The target is an IS200/IS605 family transposase from Bacillota: MNEYHSAHAVYSLSYHIVLVTKYRRKVLTGDVADQLKSECIRLIEDKKGHVQEIETDEDHVHILADLSPCYSVVEIINSLKGVTSRILRRDHLPEISRLLHGDSLWSDSYYISTTGGVTIEKLKAYVQSQPTEEHKRKYVKSGKYGKYHKKRRNSSPA

The starting design is a 74-residue minibinder: MSEEPQVTIFLKVNPGQNPPADVEAFSDSGVSEELLEEALDAIEAVINQLPDPEAREAAHERLKAAIERLRAAL

The predicted pose of the binder on its target:
Amino acid sequence: MNEYHSAHAVYSLSYHIVLVTKYRRKVLTGDVADQLKSECIRLIEDKKGHVQEIETDEDHVHILADLSPCYSVVEIINSLKGVTSRILRRDHLPEISRLLHGDSLWSDSYYISTTGGVTIEKLKAYVQSQPTEEHKRKYVKSGKYGKYHKKRRNSSPA
Amino acid sequence: MSEEPQVTIFLKVNPGQNPPADVEAFSDSGVSEELLEEALDAIEAVINQLPDPEAREAAHERLKAAIERLRAAL
């Protein structure tokens, strides 16, 4: 009996998870980013998941993973955030403390997507809309949620 | 080669904010109903895992609106 041969696995449905650093601090560089990626892979594999792709920018990580139906996606995300924050602060305190001043590593907000679409433009828009002192003031004054438009092919049939 | 049409459904979880969750959806032209239904089923399962009942209600309401918009465009 093989519990991982569901119809969803056949269609390659997967989870995109985006975690953003607190205040968009650019802490995910060098050895910090390398360890973050290794720990995320380990944590997901410990819960019978498989990381297809993991990529950092300086202020966010994008994870494409197949997750076991035995575990809640929300619980996995909370574990990723909690465990990686503790480990990275333990092992890279000078780098992290300089930019975050003892605050948590991750923003409280996060994104989940359950289709295989590439969402780099939406991720960038999300990061730009994250509250900083200045961005928070502008966003609150406008009173509007950001607008998104579909990503489309720009050409006729080749 | 042509690219495969895609559906993208984002759930943003915003603990302690208003709204406490939000949903946005985007679709290429030509996405099959079968693919759309599977994406919806997957994201509803995640929404149902959210511990905050206000977040679940907000996410479901936003998902319903997003689906109606996508179906009208298809």

The site centres on a target strand running from Y110 to S113, with loops at either end. The binder's first strand lies alongside it, and binder L11 and V13 form backbone hydrogen bonds with target I112 and Y110. The binder's first helix also meets the site, reaching target Y15, T114 and S72 to V74. All structures here are predictions, and every verdict on binding is computed from them rather than measured. Each candidate edits the parent sequence, meaning the best binder so far, and is compared with it.

The first candidate is D22→G, in the binder's second strand, where the aspartate has no steady target contact. The predicted change in binding is a large decrease, and the parent sequence stays. The variant has no reliable placement on the target. Glycine is flexible and a poor strand former, so the damage may be to the binder's own fold.

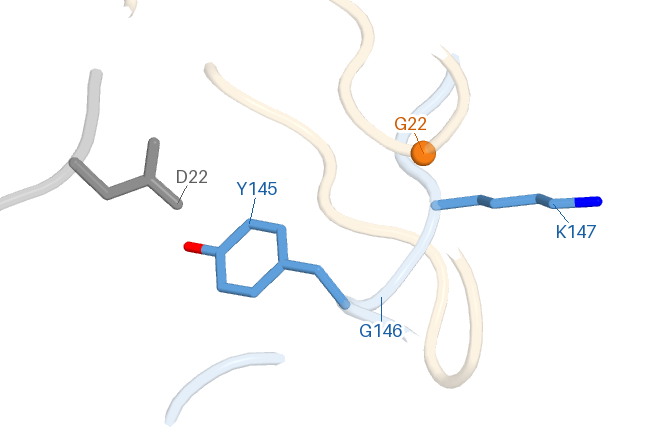
D22→G is laid onto the parent pose near target Y145, G146 and K147, with the old side chain gray, the new one orange and target residues blue. Each close-up shows one of several predicted models, with close polar atoms joined by dashes; only those that persist from model to model count as bonds in the text.

E3→Y changes the binder's N-terminal loop, at a glutamate that also has no consistent partner on the target. The thing to know about this edit is that it weakens the predicted interaction, so it is dropped. Again the complex cannot be modelled with confidence, and the contacts do not explain why.

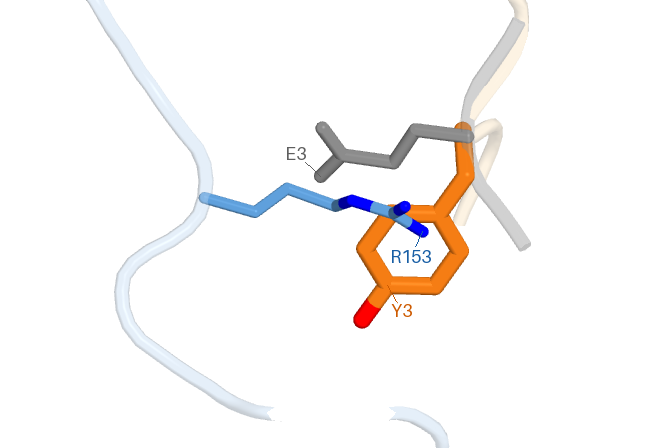
E3→Y is laid onto the parent pose near target R153.

F10→M lies in the first strand, where the phenylalanine rests against target S113. In this model, the edit appears to leave the binder better at binding, and it enters the parent sequence. The pose shifts, M10 packs against target Y111, S113, L123 and Y126, and binder I9 gains a backbone hydrogen bond with target T114. A flexible hydrophobic chain probably fits between the target's strand and helix more easily than a rigid ring.

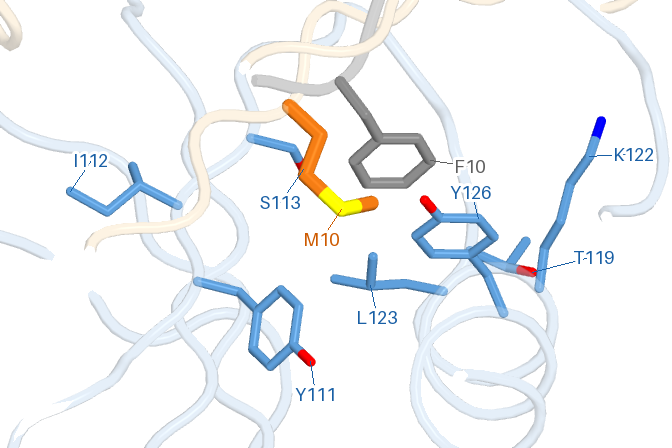
F10→M is shown with target Y111, S113, L123 and Y126.

A45→I enlarges a residue in the first helix that makes no steady target contact. Predicted binding under this edit is improved, and I45 is carried forward. The isoleucine only grazes target L13 and Y15, while binder L11 now packs against target I112. With so little direct contact, the benefit may come from a better seating of the helix and strand.

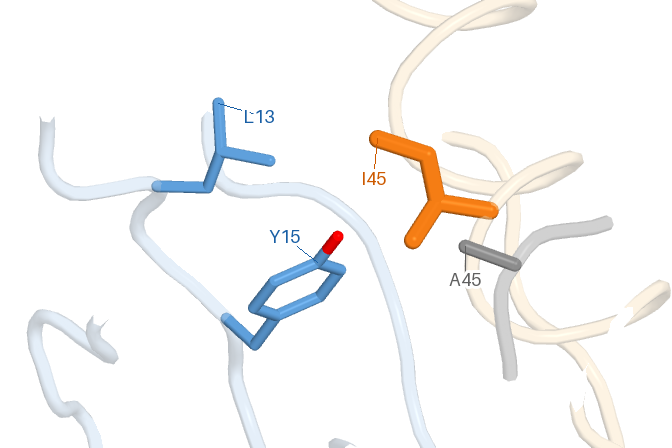
A45→I is shown with target L13 and Y15.

A42→V is one turn back along that helix. The alanine touches target T114, and its backbone hydrogen-bonds to target Y15. This variant's affinity is estimated to be far lower than that of the parent sequence, which stands. Valine packs against both residues, but the bond to Y15 disappears, along with the packing of binder L11 on target I112 and a bond from binder Q49 to the target V74 backbone. Branching right next to the backbone may push the helix out of position.

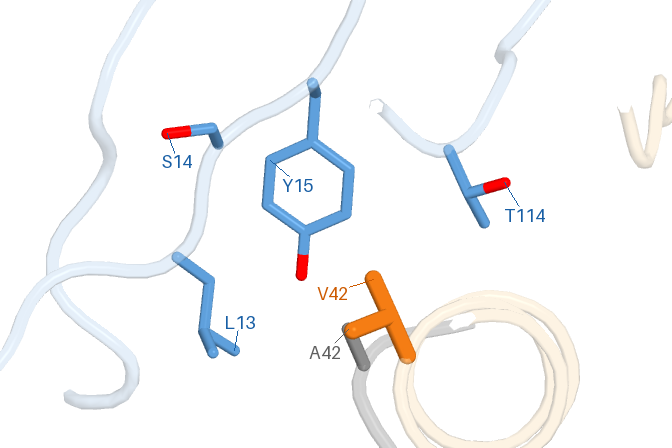
A42→V is shown with target L13, Y15 and T114.

V13→Q edits the end of the first strand, where valine both pairs with the backbone of target Y110 and packs against that residue. The computed effect on binding is a steep decrease, and V13 stays. No dependable pose emerges. Glutamine has the same backbone groups to offer, so the likely loss is the compact, nonpolar side chain that favors a strand and suits an aromatic neighbor.

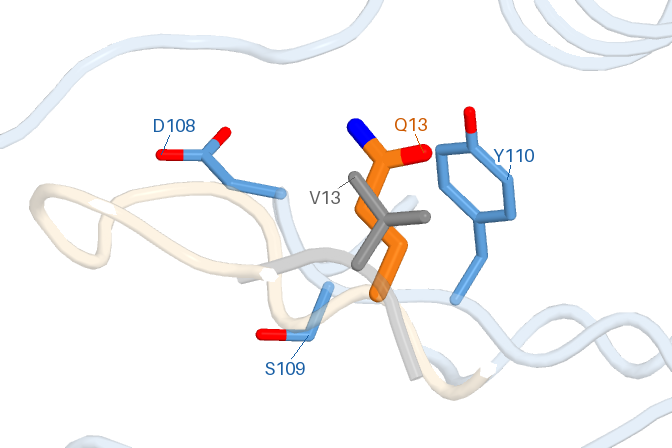
V13→Q is laid onto the parent pose beside target D108, S109 and Y110.

I9→S sits toward the other end of the strand, at the residue whose backbone pairs with target T114. The thing to know here is that the edit greatly weakens the modelled interaction, and it is discarded. The binder's position becomes uncertain. Isoleucine probably holds the strand in shape for pairing, which a small polar serine does less well.

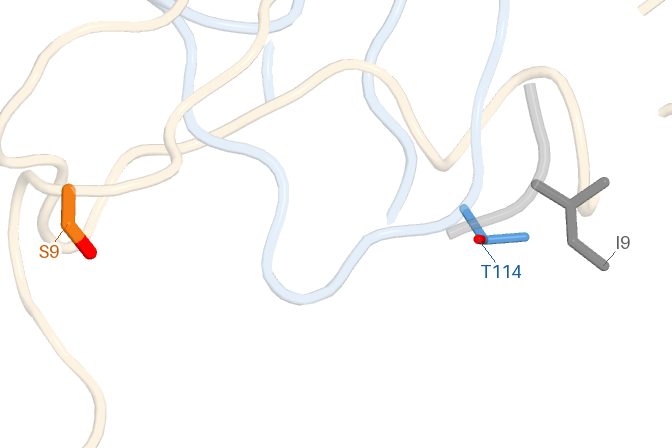
I9→S is laid onto the parent pose beside target T114.

T8→K replaces the neighboring threonine, which lies against target V118. In this model, the binder appears much worse at binding, so the parent sequence is unchanged. Lysine still touches V118 and also reaches target L123, so the added contact is no guide to the outcome. A positive charge may be unwelcome among these hydrophobic residues and close to target K122.

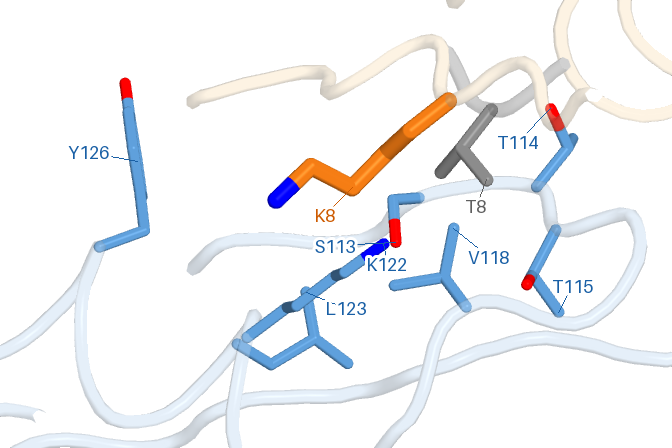
T8→K is shown with target V118, K122 and L123.

A39→V returns to the first helix, where the alanine just brushes target T114. Computed binding under this edit is impaired, and A39 is retained. Valine packs against target T114 and T115 and forms a backbone hydrogen bond to T114, but binder A42 loses its bond to target Y15. The extra bulk seems to gain contact in one place by displacing the helix in another.

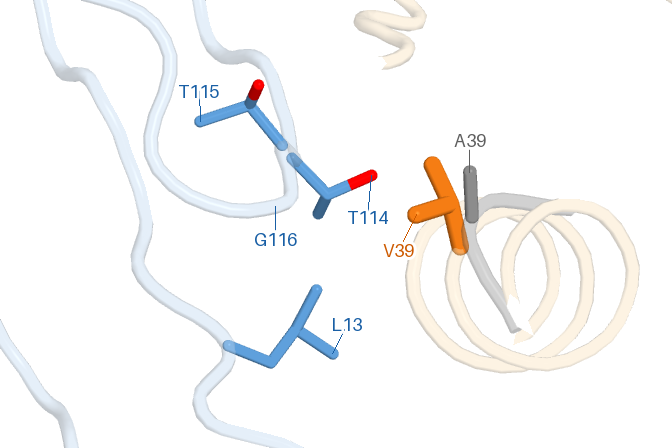
A39→V is shown with target T114, T115 and G116.

L11→V shortens a mid-strand residue that pairs with the backbone of target I112 and packs against it. The variant's affinity is estimated to be far below that of the parent sequence, and it is set aside. The backbone bond survives, but the packing does not. Hydrogen bonds from binder Q17, A42 and Q49 to target S109, Y15 and V74, respectively, also go. Leucine's reach apparently helps to seat the whole interface.

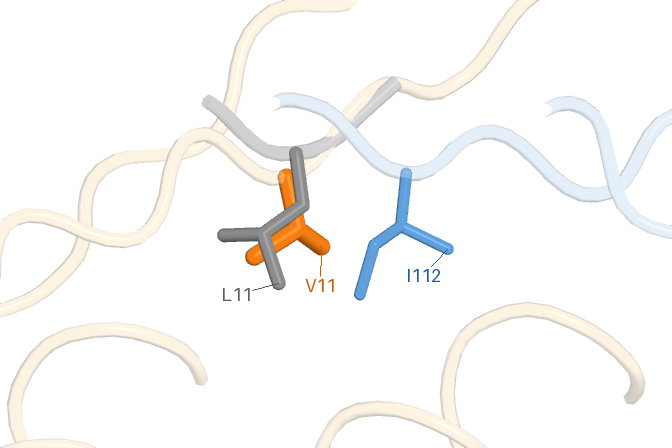
L11→V is shown with target I112.

The next candidate combines M10→F with N18→D. The methionine contacts target S113, L123 and Y126, while the asparagine, in a loop, has no steady partner. The predicted change in binding is a decrease, and the pair is not adopted. F10 touches the same three residues and D18 finds no lasting contact, but binder L11 stops packing on target I112. This agrees with the earlier preference for methionine, although the two edits cannot be separated here.

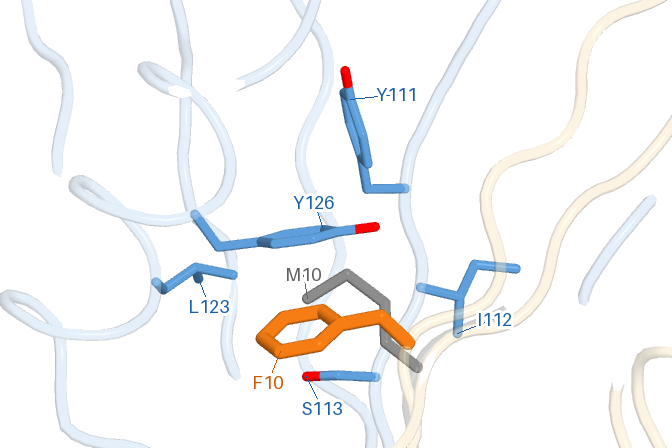
M10→F is shown with target S113, L123 and Y126.

Q17→L and N18→D alter adjacent residues in the loop after the first strand. Q17 hydrogen-bonds to target S109, and N18 has no regular target contact. The thing to know about this pair is that it strengthens the predicted interaction, and both edits join the parent sequence. L17 trades the bond for packing against target R137, plausibly along the arginine's nonpolar stem, while D18 still has no steady partner. Elsewhere, binder T8 bonds to the target G116 backbone and binder A39 packs on target T114. Neither edit is tested alone, so the credit is shared.

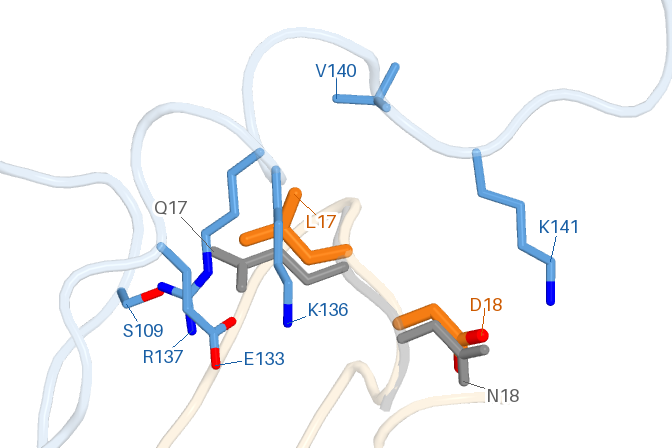
Q17→L and N18→D are shown with target S109, K136, R137 and V140.

A42→K revisits the helix alanine, which now packs against target Y15 as well as bonding to it through the backbone. In this model, the binder appears about as good at binding as before, so the parent sequence keeps A42. Lysine preserves both contacts, although a salt bridge between binder D28 and target K122 is lost. Set beside valine, this suggests that the position tolerates length better than branching near the backbone.

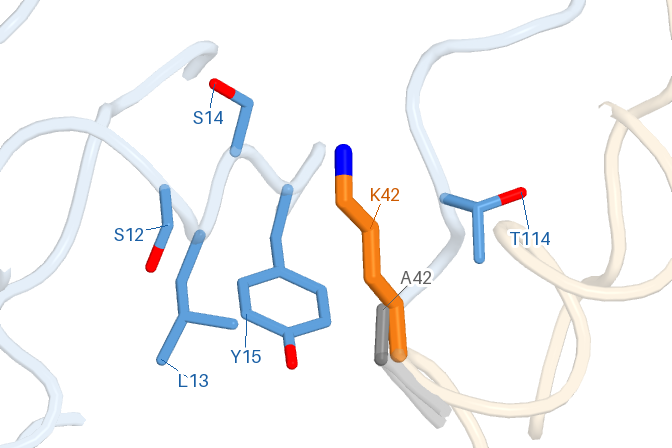
A42→K is shown with target L13, Y15 and T114.

Q6→S and D28→W edit two binder loops. Q6 lies against target G116 and G117 and bonds to the G117 backbone, while D28 forms the salt bridge with target K122. Predicted binding under these edits is severely impaired, and neither is kept. The model finds no convincing pose. Serine may be too short to reach the glycines, and tryptophan cannot form a salt bridge, but their separate effects are unknown.

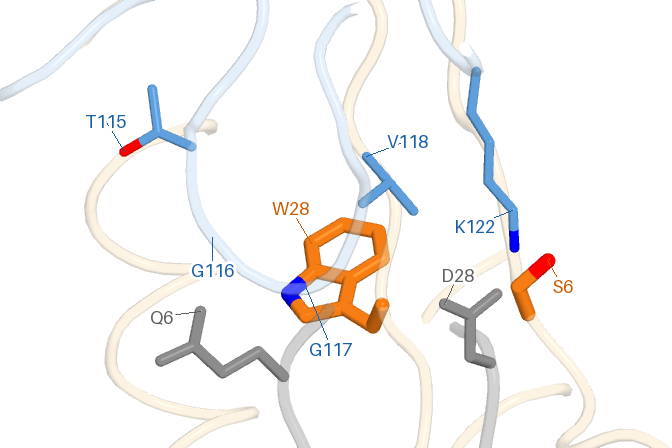
Q6→S and D28→W are laid onto the parent pose near target G116, G117 and K122.

D28→E is paired with Q49→N. D28 faces target K122, while Q49, in the first helix, packs on target S72 and V74 and bonds to the backbone of V73 and V74. The variant's affinity is estimated to be much lower than that of the parent sequence, which remains in place. Its placement is again unreliable. Each edit keeps its functional group and changes the length by one carbon, so reach may matter at one position or both.

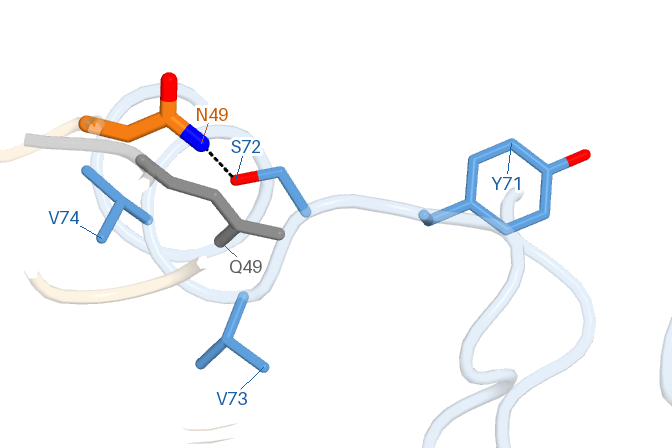
Q49→N is shown with target S72, V73 and V74.

F26→Y adds a hydroxyl to a ring in the second strand that packs against target Y126. The computed change in binding is a large decrease, and F26 stays. The tyrosine holds no steady target contact, and the contacts of binder T8 with target G116 and binder L11 with target I112 are lost. There may be no room or bonding partner for the hydroxyl.

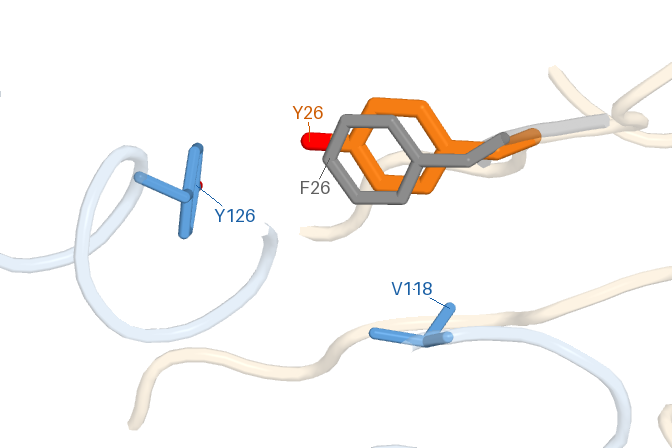
F26→Y is shown with target V118 and Y126.

L17→D comes with A42→L. L17 rests on target R137, and A42 packs against and bonds to target Y15. The thing to know about this combination is that it weakens the modelled interaction, so it is not carried forward. D17 leaves R137 and only skims target K147. L42 keeps the Y15 contacts and adds target L13 and T114, and binder I45 now packs on L13 too. Losing the leucine in the loop may outweigh the added helix packing, though neither edit is isolated.

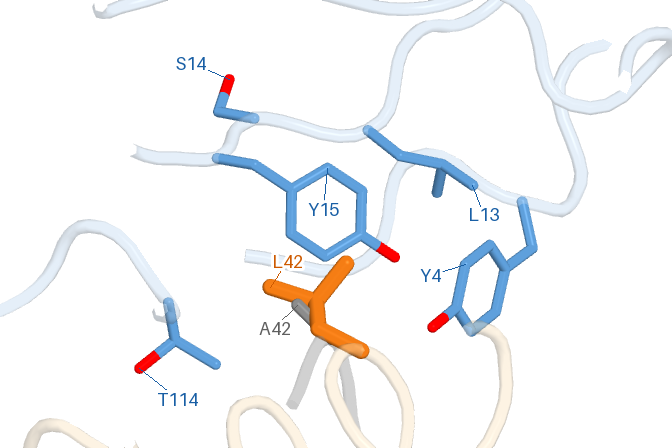
A42→L is shown with target L13, Y15 and T114.

The best design overall carries F10→M, Q17→L, N18→D and A45→I. Its interface is modelled with confidence, and it is predicted to bind far better than the start.

Its sequence is: MSEEPQVTIMLKVNPGLDPPADVEAFSDSGVSEELLEEALDAIEIVINQLPDPEAREAAHERLKAAIERLRAAL

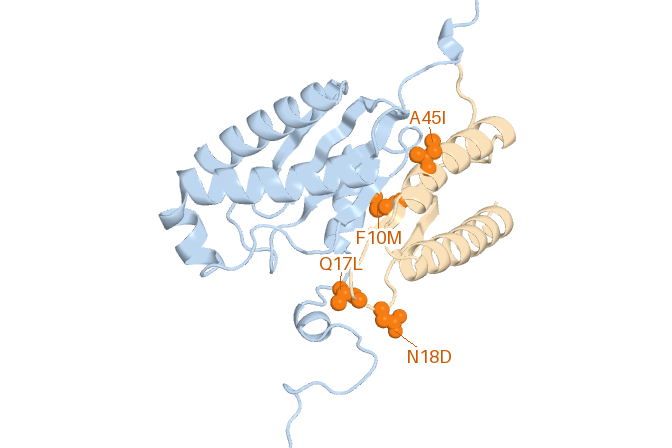
The whole final complex is shown with the target pale blue, the binder pale orange and the side chains that differ from the start as orange spheres.

For this target, the predictions favor a binder strand that pairs with the target backbone at Y110, I112 and T114, using hydrophobic I9, L11 and V13. They prefer threonine to lysine at position 8, a flexible methionine at 10 reaching target L123 and Y126, and phenylalanine without a hydroxyl at 26, also against Y126. In the helix they favor a small residue at 39, alanine or an unbranched chain at 42 beside target Y15, and isoleucine at 45.

At the edges, the favored design has L17 against target R137, accompanied by D18, and keeps Q6 and Q49 for bonds to the target backbone and D28 for target K122. The evidence for these comes only from paired edits. The predictions argue against shortening L11, making positions 9 or 13 polar, and placing valine at 39 or 42. They also disfavor glycine at 22 and tyrosine at 3, so a residue without a steady target contact is not necessarily free to change.